Nanobody edits against a Lactobacillales helix-turn-helix protein

The target was a helix-turn-helix domain protein from Lactobacillales: MELKIDKLTLDDPAFKIIDDRVVQQVEQTQGTLLSLLEKKYQFPKYMNKAQAAKYMNVSYNTMMQKYVPNGLKLIIVDGVVRISQDECDRFMEEYQK

The starting nanobody, numbered sequentially, was: EVQLVESGGRLVRTGGSLRLSCAASGSISNFDFMGWFRQAPGKEREVVALIFIISGSTWHADFVKGRFTISRDNAKNTVYLQMNSLKPEDTAVYYCAANLADDDYAYWGQGTQVTVSS

The predicted pose of the binder on its target:
Amino acid sequence: MELKIDKLTLDDPAFKIIDDRVVQQVEQTQGTLLSLLEKKYQFPKYMNKAQAAKYMNVSYNTMMQKYVPNGLKLIIVDGVVRISQDECDRFMEEYQK
Amino acid sequence: EVQLVESGGRLVRTGGSLRLSCAASGSISNFDFMGWFRQAPGKEREVVALIFIISGSTWHADFVKGRFTISRDNAKNTVYLQMNSLKPEDTAVYYCAANLADDDYAYWGQGTQVTVSS
Repeated sequence: MELKIDKLTLDDPAFKIIDDRVVQQVEQTQGTLLSLLEKKYQFPKYMNKAQAAKYMNVSYNTMMQKYVPNGLKLIIVDGVVRISQDECDRFMEEYQK
Repeated sequence: EVQLVESGGRLVRTGGSLRLSCAASGSISNFDFMGWFRQAPGKEREVVALIFIISGSTWHADFVKGRFTISRDNAKNTVYLQMNSLKPEDTAVYYCAANLADDDYAYWGQGTQVTVSS
């Protein structure tokens, strides 16, 4: 009877069923994880100007010519421009009615 | 390509005034903003003032508010920095920069030296 336990990991039909379930479960989990990663990384925390406009669902020109003059803060380091998701959210919340 | 030429940097006494000019080659209509940056010896280059080209809105760093004013000539592709009440701490190379639409990086001029003596 001890050989049956040792064989369970290699040749047992029950192990094959468990192996197929593990493969199917891994594929489902990978699909879910990939979807979550795609949502998380759709917009980086520190966006460029074009990404920030898409993030707020506004045209590039509306953002640069209306939002920025009205207080949307830019991050400017040595001429490189970024806008954080947090700043976009703060700005939009400020104008929420 | 975009070319920016600064002028007007010189030696001035503490409390004095100076106006810097930055001429852009060609039209500036596709610029998001132009501005002035400065780099003192041993320090990182820092933003001083910005002007947003279409809206005309301006922004000034806190360390220069009330003393420096960015402006532009409506008829020319030229941006100015009026510098009043100058302090020795304002001694730096002043750079004109432009950030174009659809571009996240600045185009730089060669710089102009401003020196404020005691």

All structures and binding outcomes here were computed by a model, and experiments might show something different.

Trial 1 made I54F in the binder's CDR2 loop, and D103Q and D104Q in CDR3. Ile54 lay against target Gln65, and Asp103 hydrogen-bonded through its backbone to target Lys49. Asp104 touched target Asn48 and bonded to the backbones of target Lys49 and Val81. Predicted binding was about the same, so the start remained the current lead. Phe54 and Gln103 preserved the old contacts, the latter probably because a backbone bond needs no particular side chain. Gln104 lost both hydrogen bonds, and the contacts did not explain why this was tolerated.

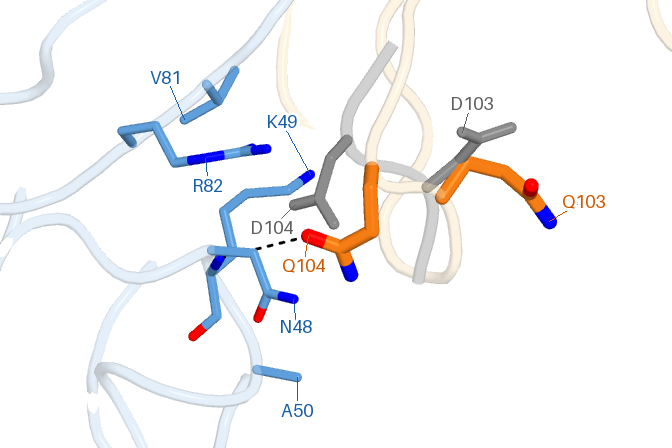
D104Q and D103Q near target Asn48, Lys49 and Val81, with old side chains gray, new ones orange and target residues blue. Throughout, dashed lines are the polar contacts of just the one model drawn; some don't hold up in repeat predictions, and the text doesn't count them.

Trial 2 combined D32F, A101F, D103E and D104E. Asp32, in CDR1, formed a salt bridge with target Lys49, hydrogen-bonded to target Tyr60 and touched target Met64. Ala101 grazed that tyrosine, while Asp103 and Asp104 held the lysine. A large predicted loss followed, and the model could not place the binder reliably. Removing a negative charge beside the lysine was one plausible cause.

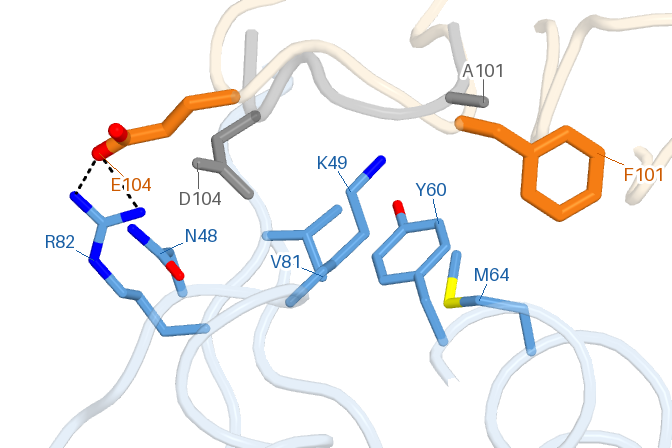
D104E and A101F beside target Lys49, Tyr60 and Val81.

Trial 3 introduced D32Y, I54N and D104Q, changing both the aspartate salt-bridged to target Lys49 and the residues against target Gln65 and Asn48. By the model, binding became far less likely, with no dependable pose. Since D104Q had been tolerated in trial 1, suspicion fell on the other two edits, especially the loss of Asp32.

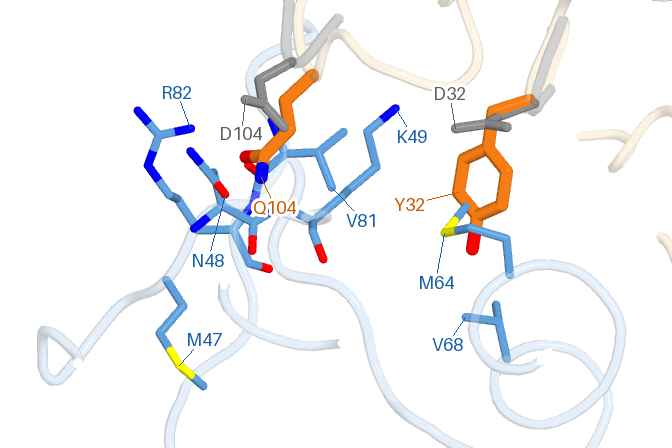
D104Q and D32Y overlaid on the earlier pose, near target Lys49, Met64 and Val81.

Trial 4 tried I54L, N99L and A101N. Ile54 touched target Gln65, Asn99 in CDR3 hydrogen-bonded to target Lys49, and Ala101 brushed target Tyr60. The result was a predicted loss and an uncertain placement. Leucine's side chain could not replace asparagine's hydrogen bond, but nothing singled out that edit.

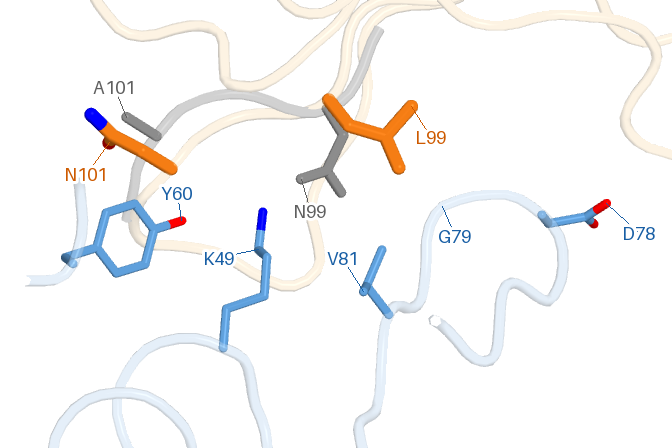
N99L and A101N with target Lys49, Tyr60 and Val81.

Trial 5 made F33I, N99E, Y105I and A106S. Phe33, Tyr105 and Ala106 rested on target Val81, Val80 and Gly79 respectively, and Asn99 bonded to target Lys49. The model rated this variant less likely to bind and left its pose unresolved. Removing two aromatic rings may have thinned the packing along the target's strand.

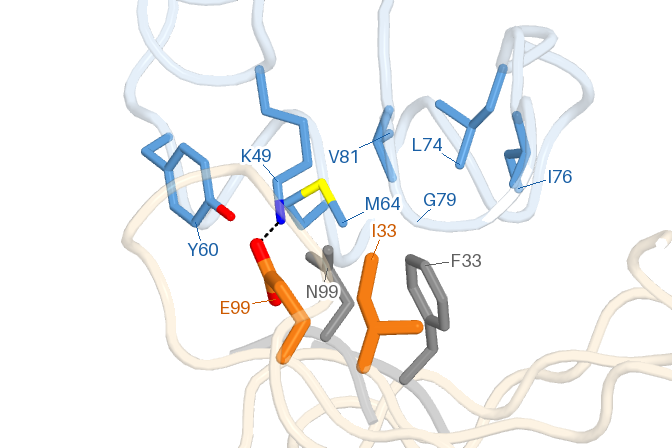
F33I and N99E among target Lys49, Met64, Leu74 and Val81.

In trial 6, D32Q and D104Y replaced two partners of target Lys49, and Y105L replaced the ring against target Val80. The predicted loss was large. No trustworthy contacts emerged, but neutral glutamine could not keep the salt bridge, and Tyr104 may have crowded the target's backbone.

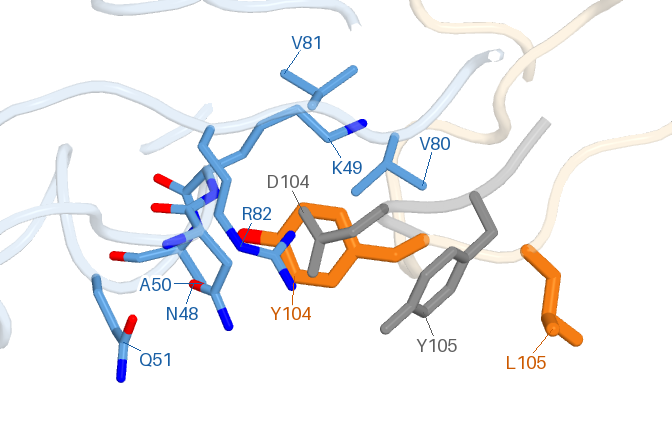
D104Y and Y105L on the earlier pose, beside target Asn48, Val80 and Val81.

Trial 7 brought N30I, N99L, D103S and Y105E. Asn30 had no lasting target contact, Asn99 and Asp103 bonded to target Lys49, and Tyr105 covered target Val80. Binding was modelled as less likely, with an unsettled pose. This was a second loss containing Leu99, although again other edits could have been responsible.

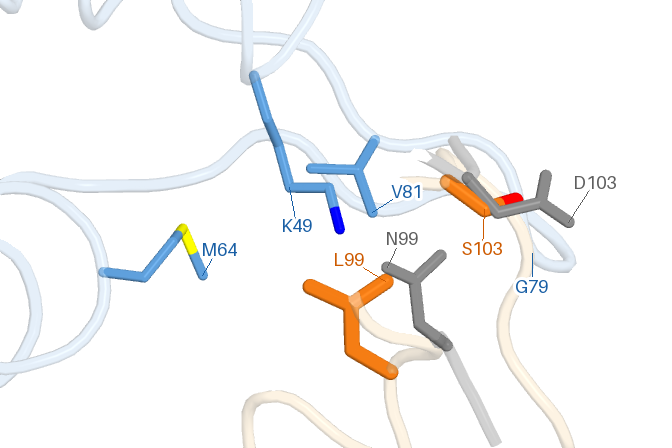
N99L and D103S near target Lys49, Gly79 and Val81.

Trial 8 joined F33V, S55L and D103T. Phe33 leaned on target Val81, Ser55 skimmed target Gln65 and Pro69, and the Asp103 backbone bonded to target Lys49. The variant was far less likely to bind, by the model, and had no reliable placement. As in trial 5, shrinking Phe33 may have removed useful hydrophobic bulk.

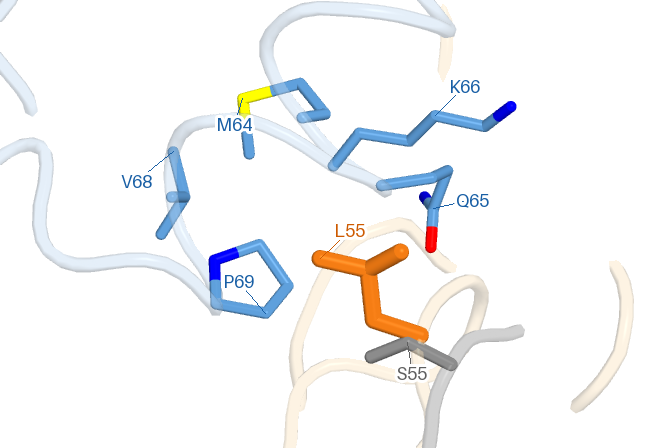
S55L set into the earlier pose, near target Gln65 and Pro69.

Trial 9 made F52L, I54Q, S57Q and D104Y. In CDR2, Phe52 contacted target Val68 and Leu74, Ile54 target Gln65, and Ser57 target Pro69, while Asp104 bonded to the target's backbone. The model predicted a large loss and gave no firm pose. Either a weakened hydrophobic patch in CDR2 or the bulky Tyr104 could have accounted for it.

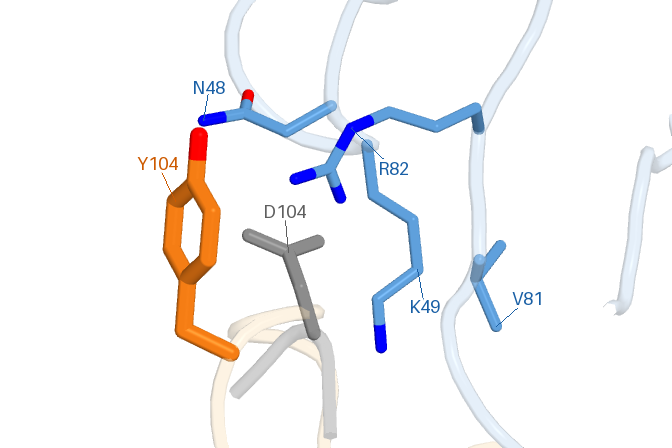
D104Y on the earlier pose, with target Asn48, Lys49, Val81 and Arg82.

Trial 10 tested L50Y, I54K and L100V. Leu50 lightly touched target Ile76, Ile54 met target Gln65, and the Leu100 backbone bonded to target Lys49. This gave a predicted loss. With the pose in doubt, the contacts offered no explanation.

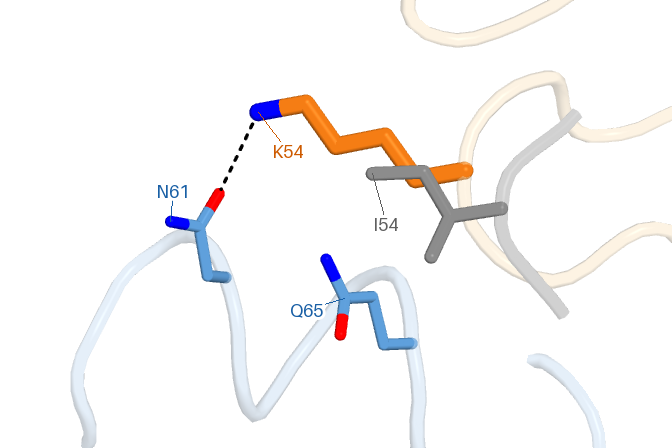
I54K beside target Asn61 and Gln65.

Trial 11 applied D32W, S55L and D104F, replacing two aspartates that held target Lys49 and the serine near target Gln65 and Pro69. The modelled chance of binding fell sharply, and no convincing complex formed. Large rings probably suited this polar site poorly, although the two aspartates had again changed together.

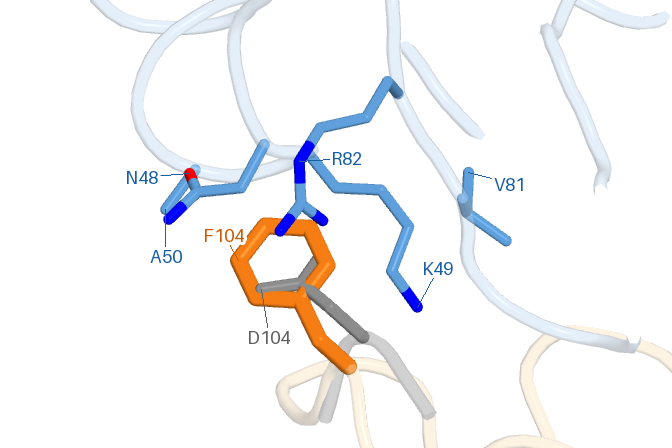
D104F overlaid on the earlier pose, near target Asn48, Lys49 and Val81.

Trial 12 made I28L, N99W and L100P. Ile28 had no persistent target contact, while Asn99 and the Leu100 backbone bonded to target Lys49. A predicted gain made this the current lead, carrying all three edits forward. Trp99 packed against target Gly79 and Val81 and hydrogen-bonded to the glycine's backbone. Pro100 only grazed the lysine, and Leu28 still lacked a steady partner. Binder Phe33 gained target Met64 and Leu74, while binder Phe37 left target Gly79. Added hydrophobic packing may have outweighed the lost bonds, and proline may have stiffened CDR3.

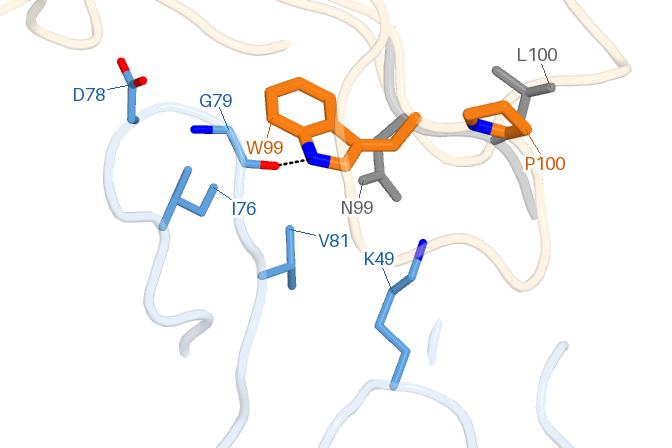
N99W and L100P with target Lys49, Gly79 and Val81.

Trial 13 added F52Y, D102Y, D104I and A106L. In the current lead, Phe52 touched target Met64, Val68 and Leu74, and the backbones of Asp102, Asp104 and Ala106 bonded to target Tyr60, Val81 and Gly79 respectively. The outcome was a large predicted loss without a reliable pose. A hydroxyl in the nonpolar patch around binder position 52, or branching at 104, might have been the obstacle.

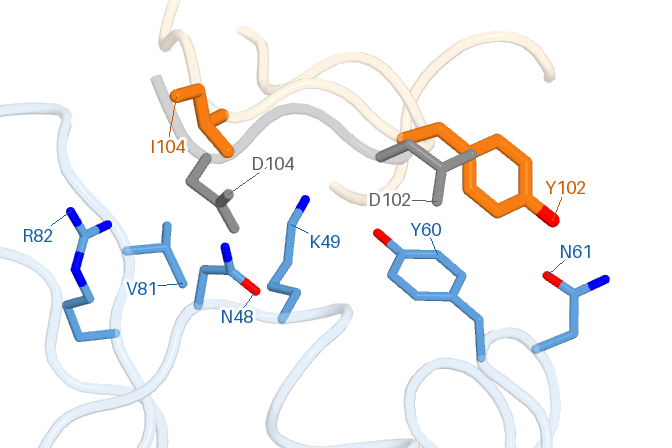
D104I and D102Y on the earlier pose, near target Lys49, Tyr60 and Val81.

Trial 14 combined L50Y, S55G, D102R and D104I. Leu50 rested on target Ile76, Ser55 brushed target Gln65 and Pro69, and the aspartates made the backbone bonds just described. The model found binding far less likely and the placement unclear. Ile104, shared with the previous trial, was a suspect, though Tyr50 had also appeared in an earlier loss.

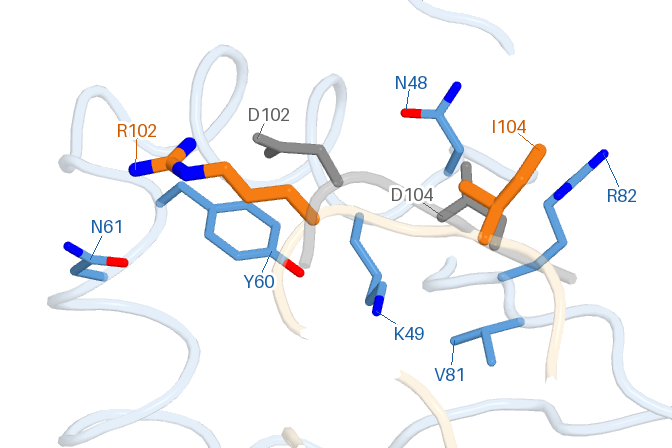
D104I and D102R beside target Lys49, Tyr60 and Arg82.

Trial 15 tried I54Y, W99N, D102I and Y105Q. Ile54 contacted target Gln65, Trp99 target Gly79 and Val81, Asp102 target Tyr60, and Tyr105 target Val80 and Arg82. Predicted binding hardly moved, and the current lead stayed. Tyr54 and Ile102 kept their partners and Asn99 regained its bond to target Lys49, but Gln105 only skimmed the target and binder Phe33 lost target Met64 and Leu74. Binder Asp104 traded its bond to the lysine's backbone for a salt bridge with target Arg82. Polar gains may have balanced packing losses.

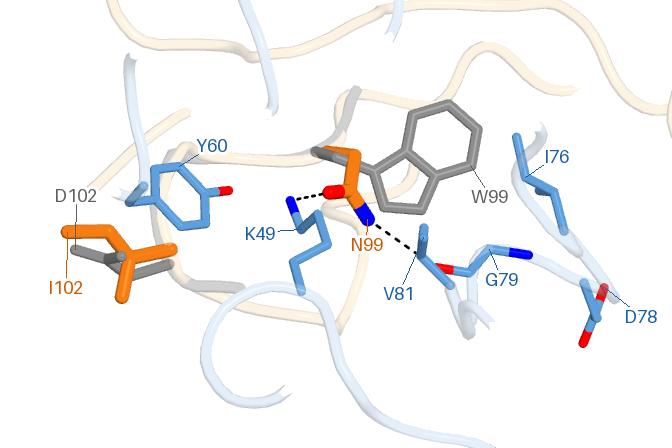
W99N and D102I near target Lys49, Tyr60 and Gly79.

Trial 16 introduced I54L, S55Y, S57N and D102G. The three CDR2 residues lay along target Gln65 and Pro69, and Asp102 bonded to target Tyr60. The model saw no real change, so none was kept. Leu54 and Asn57 added hydrogen bonds to target Gln65, Tyr55 packed against target Gln65 and Lys66, and Gly102 retained the backbone bond without any side chain. These additions were perhaps offset because binder Arg45 and Trp108 lost target Asp78, and binder Phe52 lost target Leu74.

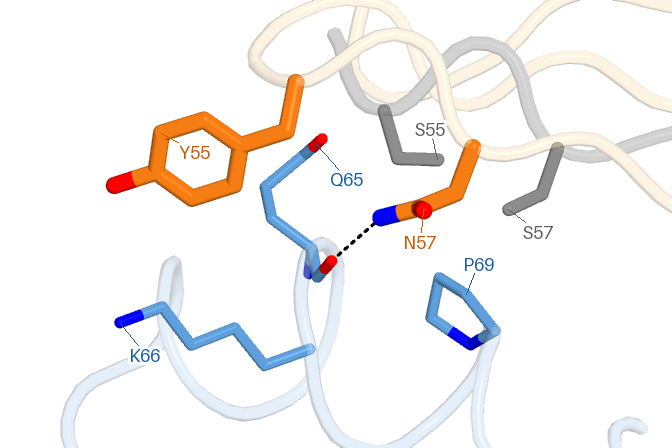
S55Y and S57N beside target Gln65, Lys66 and Pro69.

Trial 17 made W99L, A101K, Y105S and A106L. Trp99 sat on target Gly79 and Val81, Ala101 grazed target Tyr60, Tyr105 engaged target Val80 and Arg82, and Ala106 paired backbones with target Gly79. The predicted gain was large, and all four edits entered the current lead. Leu99 packed against target Lys49 and Val81, and the Lys101 backbone bonded to target Tyr60. Leu106 kept the backbone pairing, while Ser105 scarcely reached the target.

Elsewhere, binder Asp32 and Ile54 gained backbone bonds to target Gln65, and binder Phe52 exchanged target Leu74 for Pro69. Binder Phe33 lost target Val81, and binder Arg45 its salt bridge to target Asp78. Smaller residues at 99 and 105 may have let the loops settle toward the target's helix. Leu99 had accompanied losses in trials 4 and 7, so any benefit from it probably depended on its neighbours, perhaps Pro100.

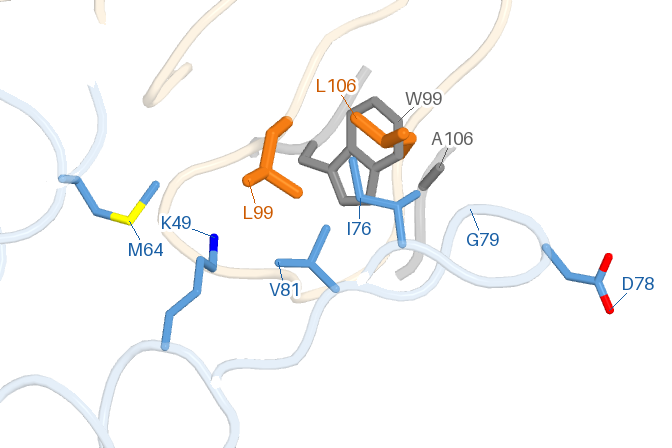
W99L and A106L with target Lys49, Gly79 and Val81.

Trial 18 tested F52Y, D104F and L106R. Phe52 lay against target Val68 and Pro69, Asp104 engaged target Asn48, Lys49 and Val81, and Leu106 paired with target Gly79. By the model, the variant was much less likely to bind, and its pose was uncertain. Tyr52 and Phe104 had each appeared in large losses before, so either may have fitted poorly.

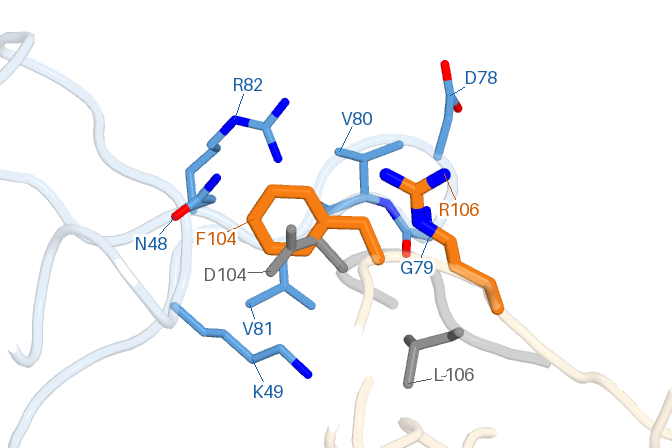
D104F and L106R on the earlier pose, near target Lys49, Gly79 and Val81.

The best design came from trial 17 and carried I28L, N99L, L100P, A101K, Y105S and A106L. It showed a large predicted gain over the start, with a confidently modelled interface.

Its sequence was: EVQLVESGGRLVRTGGSLRLSCAASGSLSNFDFMGWFRQAPGKEREVVALIFIISGSTWHADFVKGRFTISRDNAKNTVYLQMNSLKPEDTAVYYCAALPKDDDSLYWGQGTQVTVSS

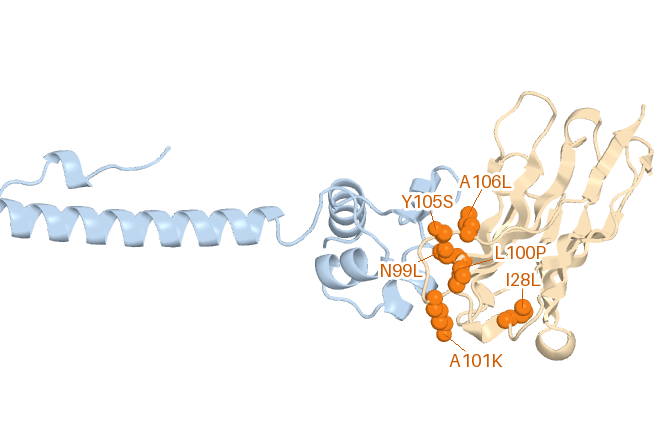
The final complex, with the target pale blue, the binder pale orange and side chains that differ from the start as orange spheres.

The predictions favored a binder that surrounded target Lys49, with aspartates at binder positions 32 and 104. Every replacement of Asp32 accompanied a large predicted loss, though always alongside an edit at 104. There, glutamine was tolerated once, whereas aromatics, isoleucine and glutamate appeared only in large losses. The model also favored keeping binder Phe33 and Phe52 against the nonpolar patch of target Met64, Val68, Pro69 and Leu74.

In CDR3, the preferred combination included Leu99 against target Lys49 and Val81, Pro100, Lys101, a small Ser105 and Leu106. Much of this loop bonded through its backbone, which probably explained the freedom at binder positions 102 and 103. Position 54 accepted several bulky hydrophobic or aromatic residues. No edit was tested alone, but the pattern favored reshaping CDR3 around its backbone bonds while avoiding an uncharged residue at 32, smaller side chains at 33 or 52, tyrosine at 52, and bulk at 104.